# Designing an antibody Fv against ParE

The site on ParE, a plasmid stabilization protein from Desulfomicrobium, posed a problem of mixed chemistry. A helix displayed charged and polar side chains beside hydrophobic ones, while neighbouring loops and the N-terminus offered both nonpolar surface and exposed backbone. A binder had to cover the greasy parts without depriving polar groups of hydrogen-bond partners.

Target sequence: MLSIKWTPPARQDILEAAKHALEEDPAKAAKLAATIFKAVEQLALFPGSAPPGRIEGTRQLNLPKLPFVIVYKIGFTELHILRILHNSRHPGHQNVP

Starting Fv: VH: QVQLQQSRAELARPGASVKMSCKASGYTFTSYFMQWVKQRPGQALEWIGYIYPADGDTKNNQKFKDKATLTADKSSSTAYMQLSSLTSDDSAVYYCARSFADKDYWGQGTTLTVSS VL: DIVLTQSPAILSVTPGDSVSLSCRASQSIDNFLHWYQQRSHESPRLLITYATTRASGIPSRFSGNGSGTDFTLNINSVETEDFGMYFCQQNYSPPATFGGGTKLEIK

This is the structural model for those sequences.
């Protein structure tokens, strides 16, 4: 299982998503965060399980229950979480730091 | 000191079901996937699947989708595997395991013997 | 499913010999290939992770190389405690799969 490394943009992405969800209720924000953390753990366990992303050298995992995409890169012994992007806000514009 | 303590050896008849356990300690049980592995005598290891204890979500190897059912009890930090419709091919040692970066944690194994 | 093919099936050697065990993947798995040792009646023991990194507490006579599809485990100067089964395993994508094993036995 790879060590997980969150980039500063990815940390900010999850915070902004959680803030948006919190506007409805705290339980929704907590469930969103838990779902994303589970998905990142699954990627650390099987790093090649998601298809290549639009940006060379990246991969993207579409979350089945949430309108979010995890953009990541496989390092030698590390899984780099690059972005957590909302599908409807940034279709086709996935920034990588 | 991560430990995975598995239940005792099982003896069962063909057609029966058994449920074995894997009690975890030394880490946050709900935050990591638990994996299960089968080994028949003198044969290679086979990956059965995994469970995420926080929500009970599972993924099974296609070979085991109708054979093995994975569950977890968060309050006791225990993962379970139930094997159904037993045959002699199910006679094996079964391991629970949790991978870490440069170290794996394996249970001691539970031996299942299916005899007529 | 990603198939791992190990060769040879059996290596018969004398203590002090150096050996190489092969594992080939049916598709690229980057460096997500791990080597396990299993002695009789024991749980598997992780030797090499990420193709080349020795696991904690593993003697330096064990080394691994390769990436993509072709991987090698090397045992320099085999000791009597090294006899047993050796398996490669991939965790690139599910299902995780194991090779058929190489039995290292005394000549």

Every structure and effect on binding here came from prediction rather than measurement, and is at best a reasonable guess. H: and L: mark the binder's heavy and light chains, each numbered sequentially rather than by an antibody convention; unprefixed residues belong to the target. Each mutant was made from, and compared with, the parent sequence, meaning the best design up to that point.

Mutant 1. The annotation for L:Y50K with L:T52A was affinity-neutral, as predicted by the model. In CDR-L2, L:Tyr50 had hydrogen-bonded to the Met1 backbone and rested against Leu2 and Thr77; lysine kept only Leu2. Alanine gave up a faint contact with Phe76, and L:Asn31 also stopped leaning on that ring. The contacts did not explain why these losses were tolerated. Neither mutation was kept.

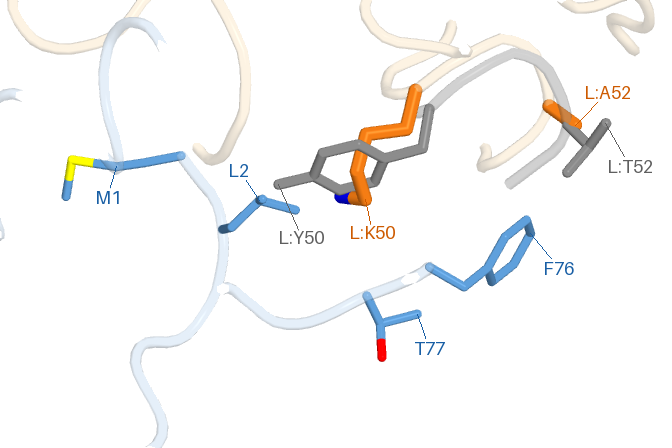
L:Y50K and L:T52A near Met1, Leu2, Phe76 and Thr77, with old side chains gray, new ones orange and target residues blue. Throughout, dashed lines are the polar contacts of just the one model drawn; the text follows the consensus of the predictions, so the two can differ.

Mutant 2. H:D57R with L:Y92N greatly weakened predicted binding. H:Asp57 in CDR-H2 had formed a salt bridge with Lys38, while L:Tyr92 in CDR-L3 had hydrogen-bonded to Arg59 and the Gly48 backbone. The mutant could not be placed reliably, so its contacts were unknown. Arginine facing lysine was plausibly repulsive, although neither mutation was tested alone. The parent sequence stood.

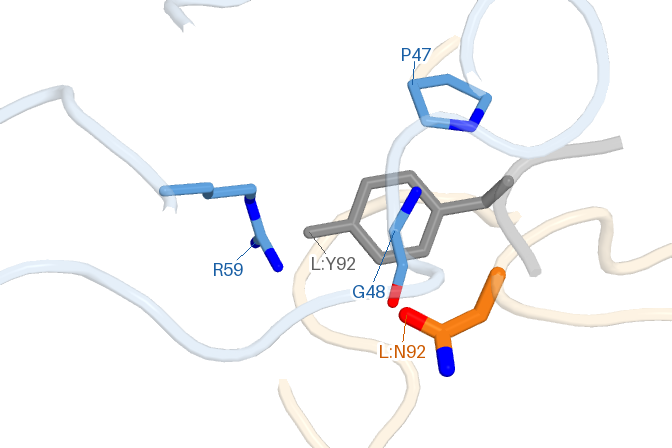
L:Y92N beside Pro47, Gly48 and Arg59.

Mutant 3. I'd call H:F100S with L:D30I a winner for predicted binding. In CDR-H3, H:Phe100 had only grazed Met1, whereas serine made a backbone-to-backbone hydrogen bond with it, and H:Ala101 settled against Ser3. Perhaps the smaller side chain let the loop approach the N-terminus. L:30 made no lasting contact before or after, though an indirect contribution remained possible. Both mutations entered the parent sequence.

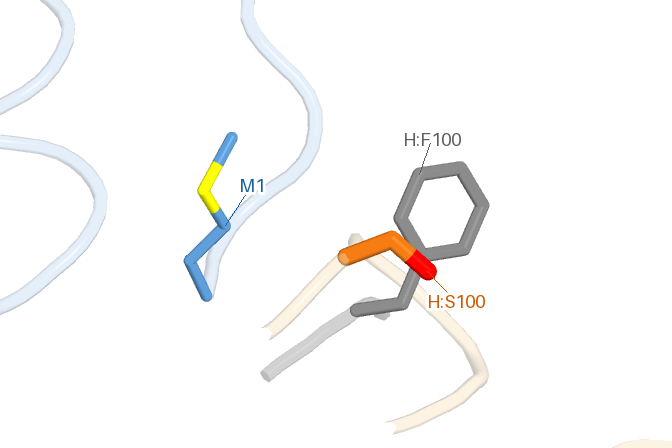
H:F100S beside Met1.

Mutant 4. L:Y92H with L:P94F earned a predicted annotation of affinity-reducing. Histidine preserved the Gly48 contacts but lost the hydrogen bond to Arg59. Phenylalanine lay against Phe46, as L:Pro94 had, so the larger ring found no new partner. Added bulk or the loss of proline's rigidity might have unsettled CDR-L3, but the two mutations could not be separated. Both were dropped.

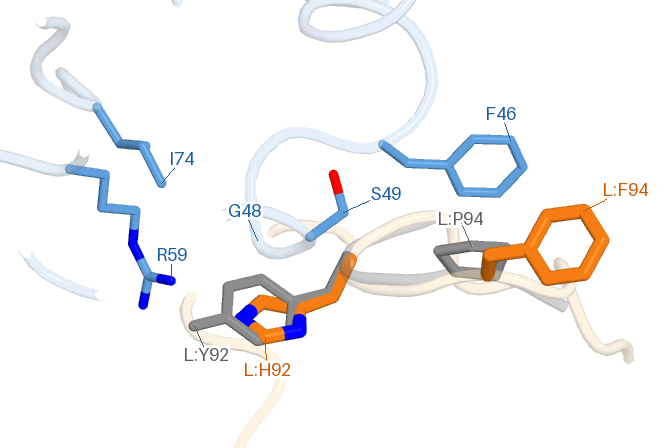
L:Y92H and L:P94F near Phe46, Gly48, Ser49 and Arg59.

Mutant 5. H:F33Y with H:Y50H weakened binding in the model. H:Phe33 in CDR-H1 had spanned Lys38, Glu41, Gln42 and Leu45 on the helix; tyrosine gained a hydrogen bond to Gln42 but left Lys38. In CDR-H2, histidine retained Phe46 while losing H:Tyr50's hydrogen bond to Gln42 and its contact with Leu45. Gln42 had thus changed partners while helix coverage shrank, a possible source of the cost. The pair was discarded.

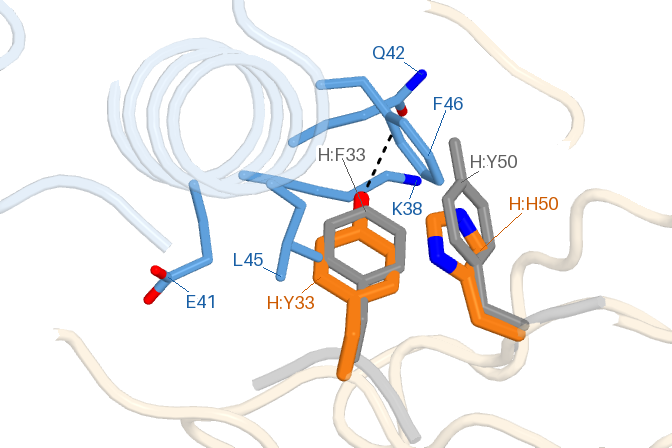
H:F33Y and H:Y50H against Lys38, Glu41, Gln42, Leu45 and Phe46.

Mutant 6. I'd call H:F33T, H:D55L and H:S100F together a loser for predicted binding. Threonine touched Leu45 and bonded to Glu41 through its backbone, but covered less helix than the ring had. Leucine met Ala34 and Lys38 without replacing H:Asp55's salt bridge. Restoring H:Phe100 removed the Met1 hydrogen bond, and the Ser3 contact also disappeared. Any of these losses could have mattered, and nothing was retained.

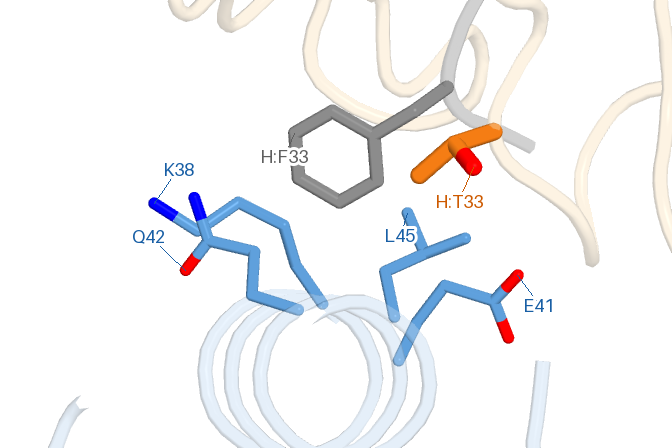
H:F33T facing Lys38, Glu41, Gln42 and Leu45.

Mutant 7. The computed annotation for L:Y92P with L:P94L was strongly affinity-reducing. The original residues had engaged Gly48, Arg59 and Phe46, but the mutant yielded no trustworthy arrangement to inspect. Proline lacks an amide hydrogen and restricts backbone angles, so moving it within CDR-L3 might have disrupted the pairing with Gly48. The parent sequence was unchanged.

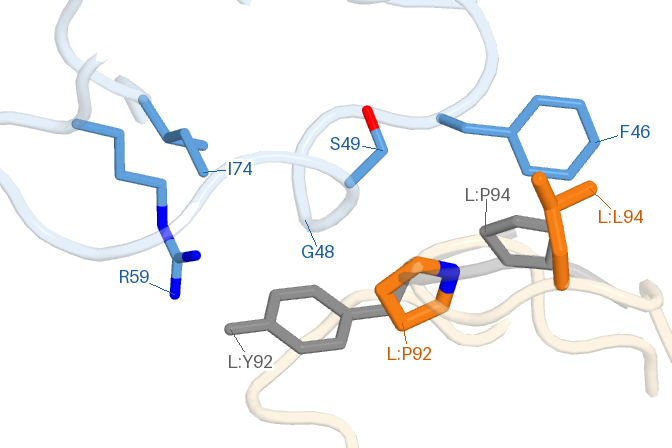
L:Y92P and L:P94L near Phe46, Gly48, Ser49 and Arg59.

Mutant 8. H:Y32H with H:A101S strengthened predicted binding. H:Tyr32 in CDR-H1 had only brushed Glu41 in the parent sequence, whereas histidine hydrogen-bonded to it, perhaps because the shorter ring placed a donor nearer the carboxylate. H:Ser101 sat against Ser3 just as alanine had. The new bond was the more visible explanation, but credit belonged to the pair, and both were carried forward.

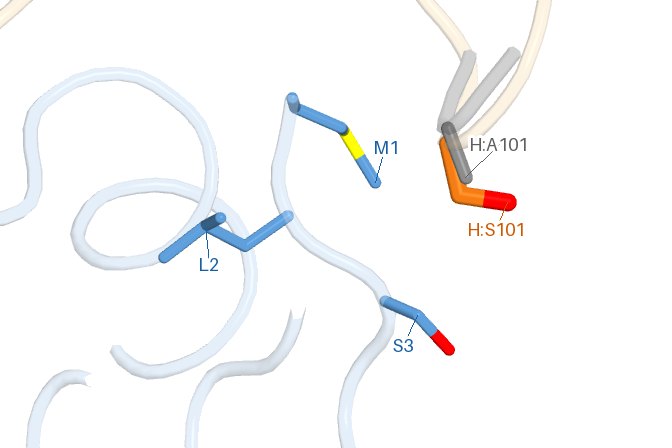
H:A101S beside Met1, Leu2 and Ser3.

Mutant 9. I'd call L:T53V, L:Y92L and L:S93T collectively a winner in the prediction. In CDR-L2, replacing threonine's hydroxyl with a methyl turned a glancing contact with Phe76 into nonpolar packing. L:Thr93 sat more firmly against Gly48 than serine had. L:Leu92 lost Arg59 but preserved the Gly48 backbone bond, while H:Tyr50 slipped off Leu45. Closer packing apparently outweighed these losses, and all three joined the parent sequence.

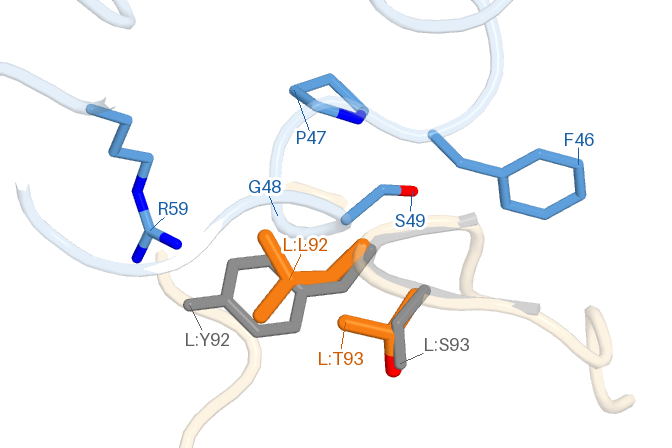
L:Y92L and L:S93T around Phe46, Pro47, Gly48 and Arg59.

Mutant 10. For H:S31L with L:L92Y, the predicted annotation was affinity-neutral. Leucine in CDR-H1 skimmed Glu41, as serine had. The returning tyrosine recovered its hydrogen bond to Arg59, and H:Tyr50 regained Leu45. The lack of a clear benefit suggested that the Arg59 bond was dispensable, as exposed hydrogen bonds competing with water often are. Neither mutation was adopted.

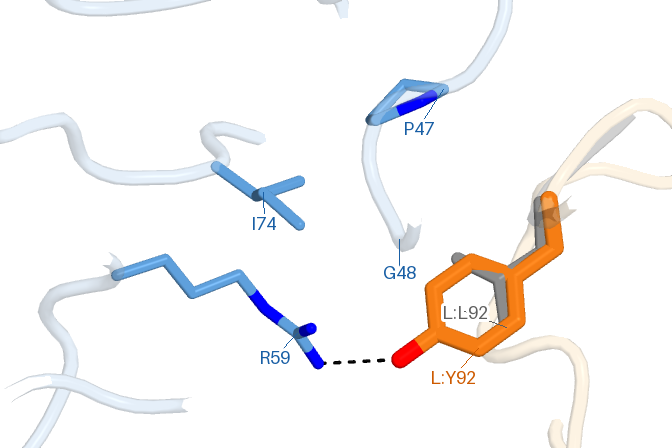
L:L92Y near Pro47, Gly48, Arg59 and Ile74.

Mutant 11. H:D102L with L:T52S left modelled binding essentially unchanged. Neither aspartate nor leucine at H:102 in CDR-H3 engaged the target consistently, and serine at L:52 remained as marginal to Phe76 as threonine. Both positions seemed too peripheral for these changes to register, and the parent sequence stood.

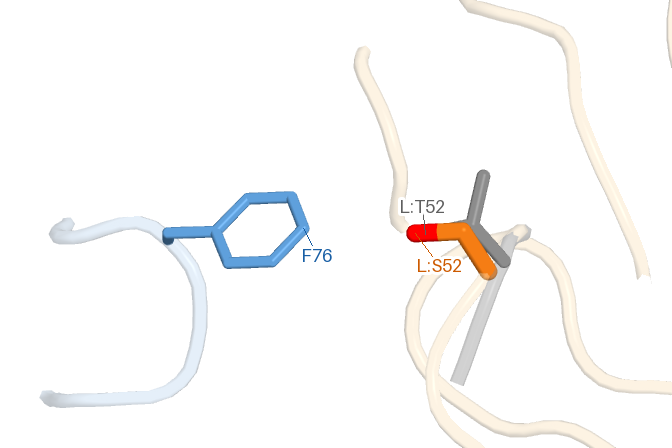
L:T52S beside Phe76.

Mutant 12. I'd call H:F33N, H:Y50Q and L:A96E a heavy loser for predicted binding. Asparagine kept Leu45 and made a backbone bond to Glu41, but abandoned Lys38 and Gln42. Glutamine preserved the hydrogen bond to Gln42 while losing Phe46. In CDR-L3, glutamate put a charge against Phe46 where alanine had offered a methyl. Removing two rings and introducing a carboxylate probably suited this hydrophobic patch poorly. All were rejected.

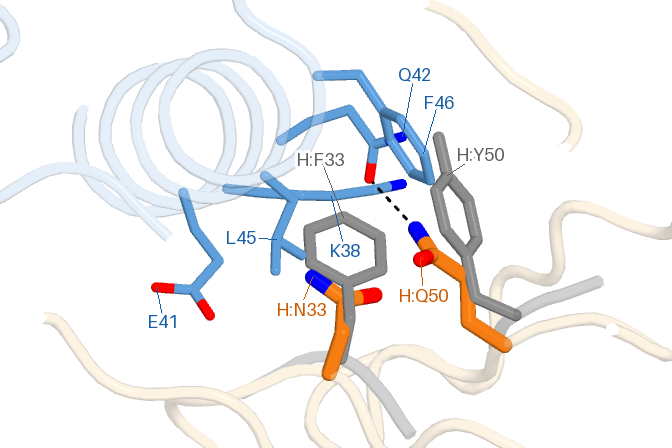
H:F33N and H:Y50Q facing Lys38, Glu41, Gln42, Leu45 and Phe46.

Mutant 13. H:Y50H with H:S99K was annotated as affinity-neutral in the prediction. Histidine again kept Phe46 and lost Gln42. In CDR-H3, lysine reached Leu45, whereas serine had touched Met1. H:His32 and H:Phe33 gained contacts with Glu41, while H:Asp55 and H:Asp57 no longer pressed against Lys38. Gains may have offset losses, showing that histidine at H:50 was tolerable in some company. Neither mutation was kept.

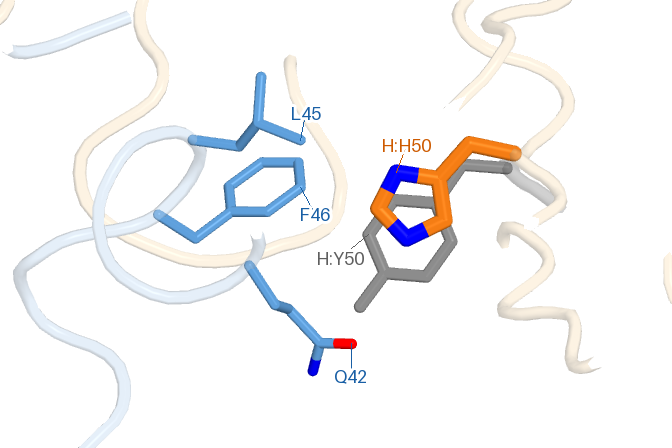
H:Y50H near Gln42, Leu45 and Phe46.

Mutant 14. H:D55S, H:S100I and L:L92Q together sharply weakened predicted binding. Serine forfeited the salt bridge to Lys38. Isoleucine lost contact with the target, and H:Ser101 took over the Met1 backbone bond while leaving Ser3. Glutamine held the hydrogen bond to Gly48 but lacked leucine's packing. With several regions loosened at once, blame could not be assigned. The parent sequence remained.

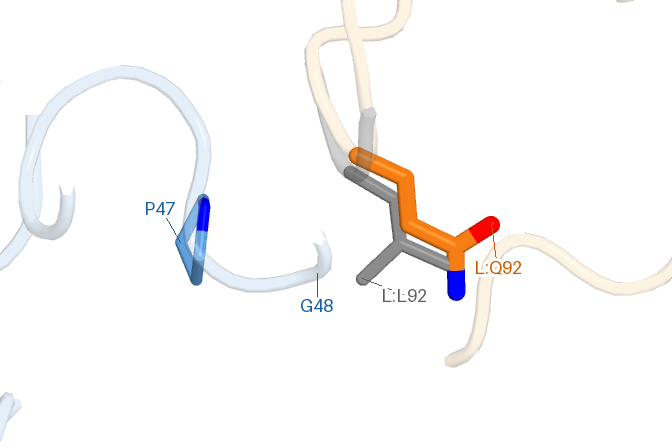
L:L92Q beside Pro47 and Gly48.

Mutant 15. I'd call H:F33E with H:D55Q a clear loser, with a large predicted fall in binding. Glutamate made only fleeting contact with Met1 and Leu45, and glutamine lost Lys38. The binder shifted, breaking the H:His32 bond to Glu41 and pulling H:Tyr52 off Lys38. Replacing a ring with an acid near Glu41 while removing a salt bridge plausibly unseated it from the helix. Both were discarded.

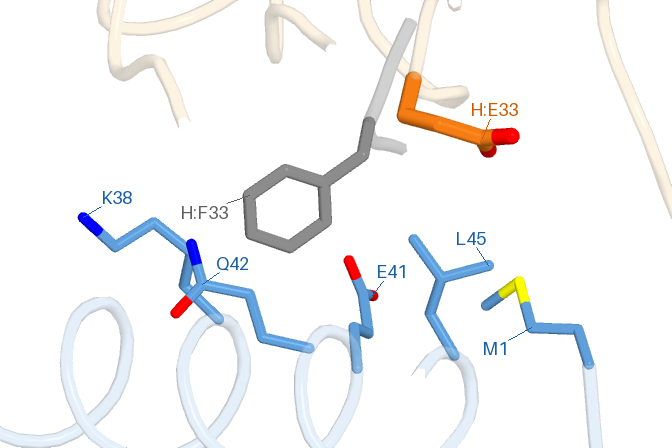
H:F33E with Met1, Lys38, Glu41, Gln42 and Leu45.

Mutant 16. The modelled annotation for L:I30M with L:P94A was affinity-neutral. Methionine in CDR-L1 reached Ile74, which isoleucine had not, while H:Ser99 lost Met1. Alanine still met Phe46, suggesting that proline itself was not essential and that a small nonpolar side chain could serve. Neither mutation was carried forward.

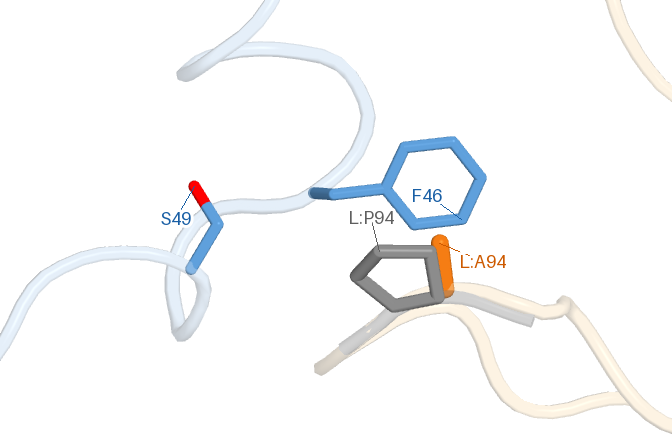
L:P94A near Phe46 and Ser49.

Mutant 17. H:S99R with L:N31L weakened computed binding. Arginine touched Met1, as serine had, adding bulk and charge without a new partner. In CDR-L1, leucine stayed against Phe76 but could not reproduce L:Asn31's hydrogen bond to its backbone. Leaving that backbone group unpaired was a plausible cost, though not an isolated one. The pair was dropped.

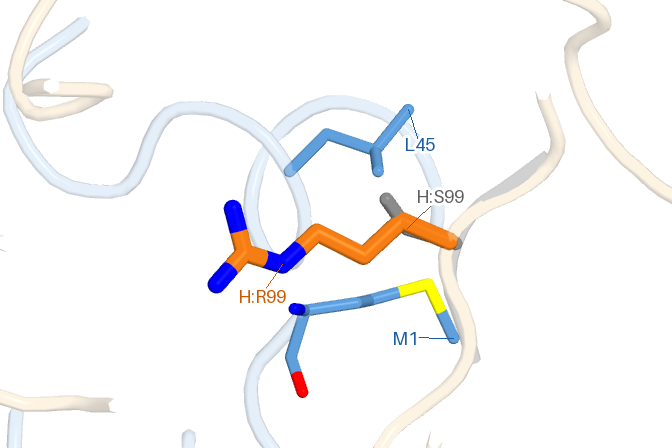
H:S99R near Met1 and Leu45.

Mutant 18. I'd call H:D55E with L:Y50D a loser for predicted binding. Glutamate preserved the Lys38 salt bridge. Aspartate, however, scarcely reached Leu2, where L:Tyr50 had bonded to the Met1 and Leu2 backbone and rested against Leu2 and Thr77. H:Ser100 also lost its bond to Met1. Since lysine at L:50 had been tolerated earlier and still covered Leu2, side-chain reach may have mattered, although H:D55E could have contributed. Neither was kept.

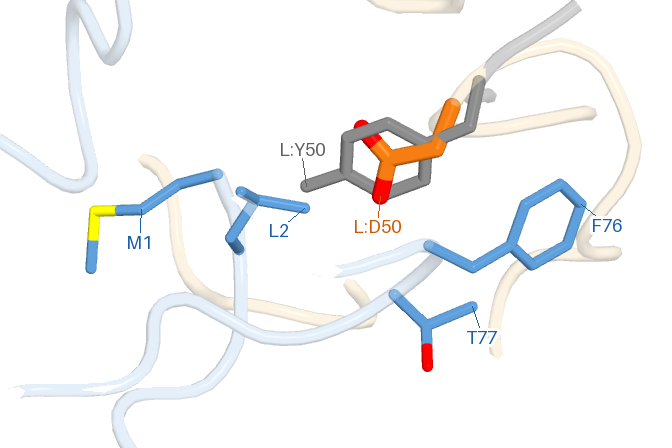
L:Y50D near Met1, Leu2, Phe76 and Thr77.

The best design overall was mutant 9, carrying H:Y32H, H:F100S, H:A101S, L:D30I, L:T53V, L:Y92L and L:S93T. Its predicted binding was far better than that of the starting Fv, and its interface was modelled with confidence.

Final Fv: VH: QVQLQQSRAELARPGASVKMSCKASGYTFTSHFMQWVKQRPGQALEWIGYIYPADGDTKNNQKFKDKATLTADKSSSTAYMQLSSLTSDDSAVYYCARSSSDKDYWGQGTTLTVSS VL: DIVLTQSPAILSVTPGDSVSLSCRASQSIINFLHWYQQRSHESPRLLITYATVRASGIPSRFSGNGSGTDFTLNINSVETEDFGMYFCQQNLTPPATFGGGTKLEIK

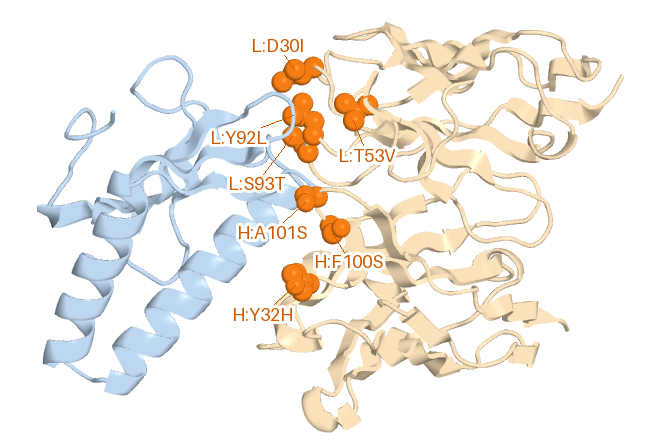
The whole final complex, with the target pale blue, the binder pale orange and side chains differing from the start as orange spheres.

Because mutations always came in groups, the preferences of single positions remained inferences. On the helix, the predictions favored phenylalanine at H:33, a hydrogen-bond donor such as histidine at H:32 for Glu41, and aspartates at H:55 and H:57 flanking Lys38 alongside H:Tyr52. Phe46 was best served by uncharged surroundings: H:Trp47, H:Tyr50, L:Asn91 and compact residues at L:94 and L:96. At Gly48, they favored backbone pairing from leucine or tyrosine at L:92, with threonine at L:93.

Around the N-terminus, the predictions favored small residues at H:100 and H:101, with L:Tyr50 and L:Phe32 covering Leu2. At Phe76, they favored asparagine at L:31 for the backbone and valine at L:53 for the ring. The changes to avoid, on this evidence, were small or acidic replacements for H:Phe33, loss of the acids facing Lys38, charge against Phe46, proline at L:92, aspartate at L:50, and bulk at H:100 or L:94.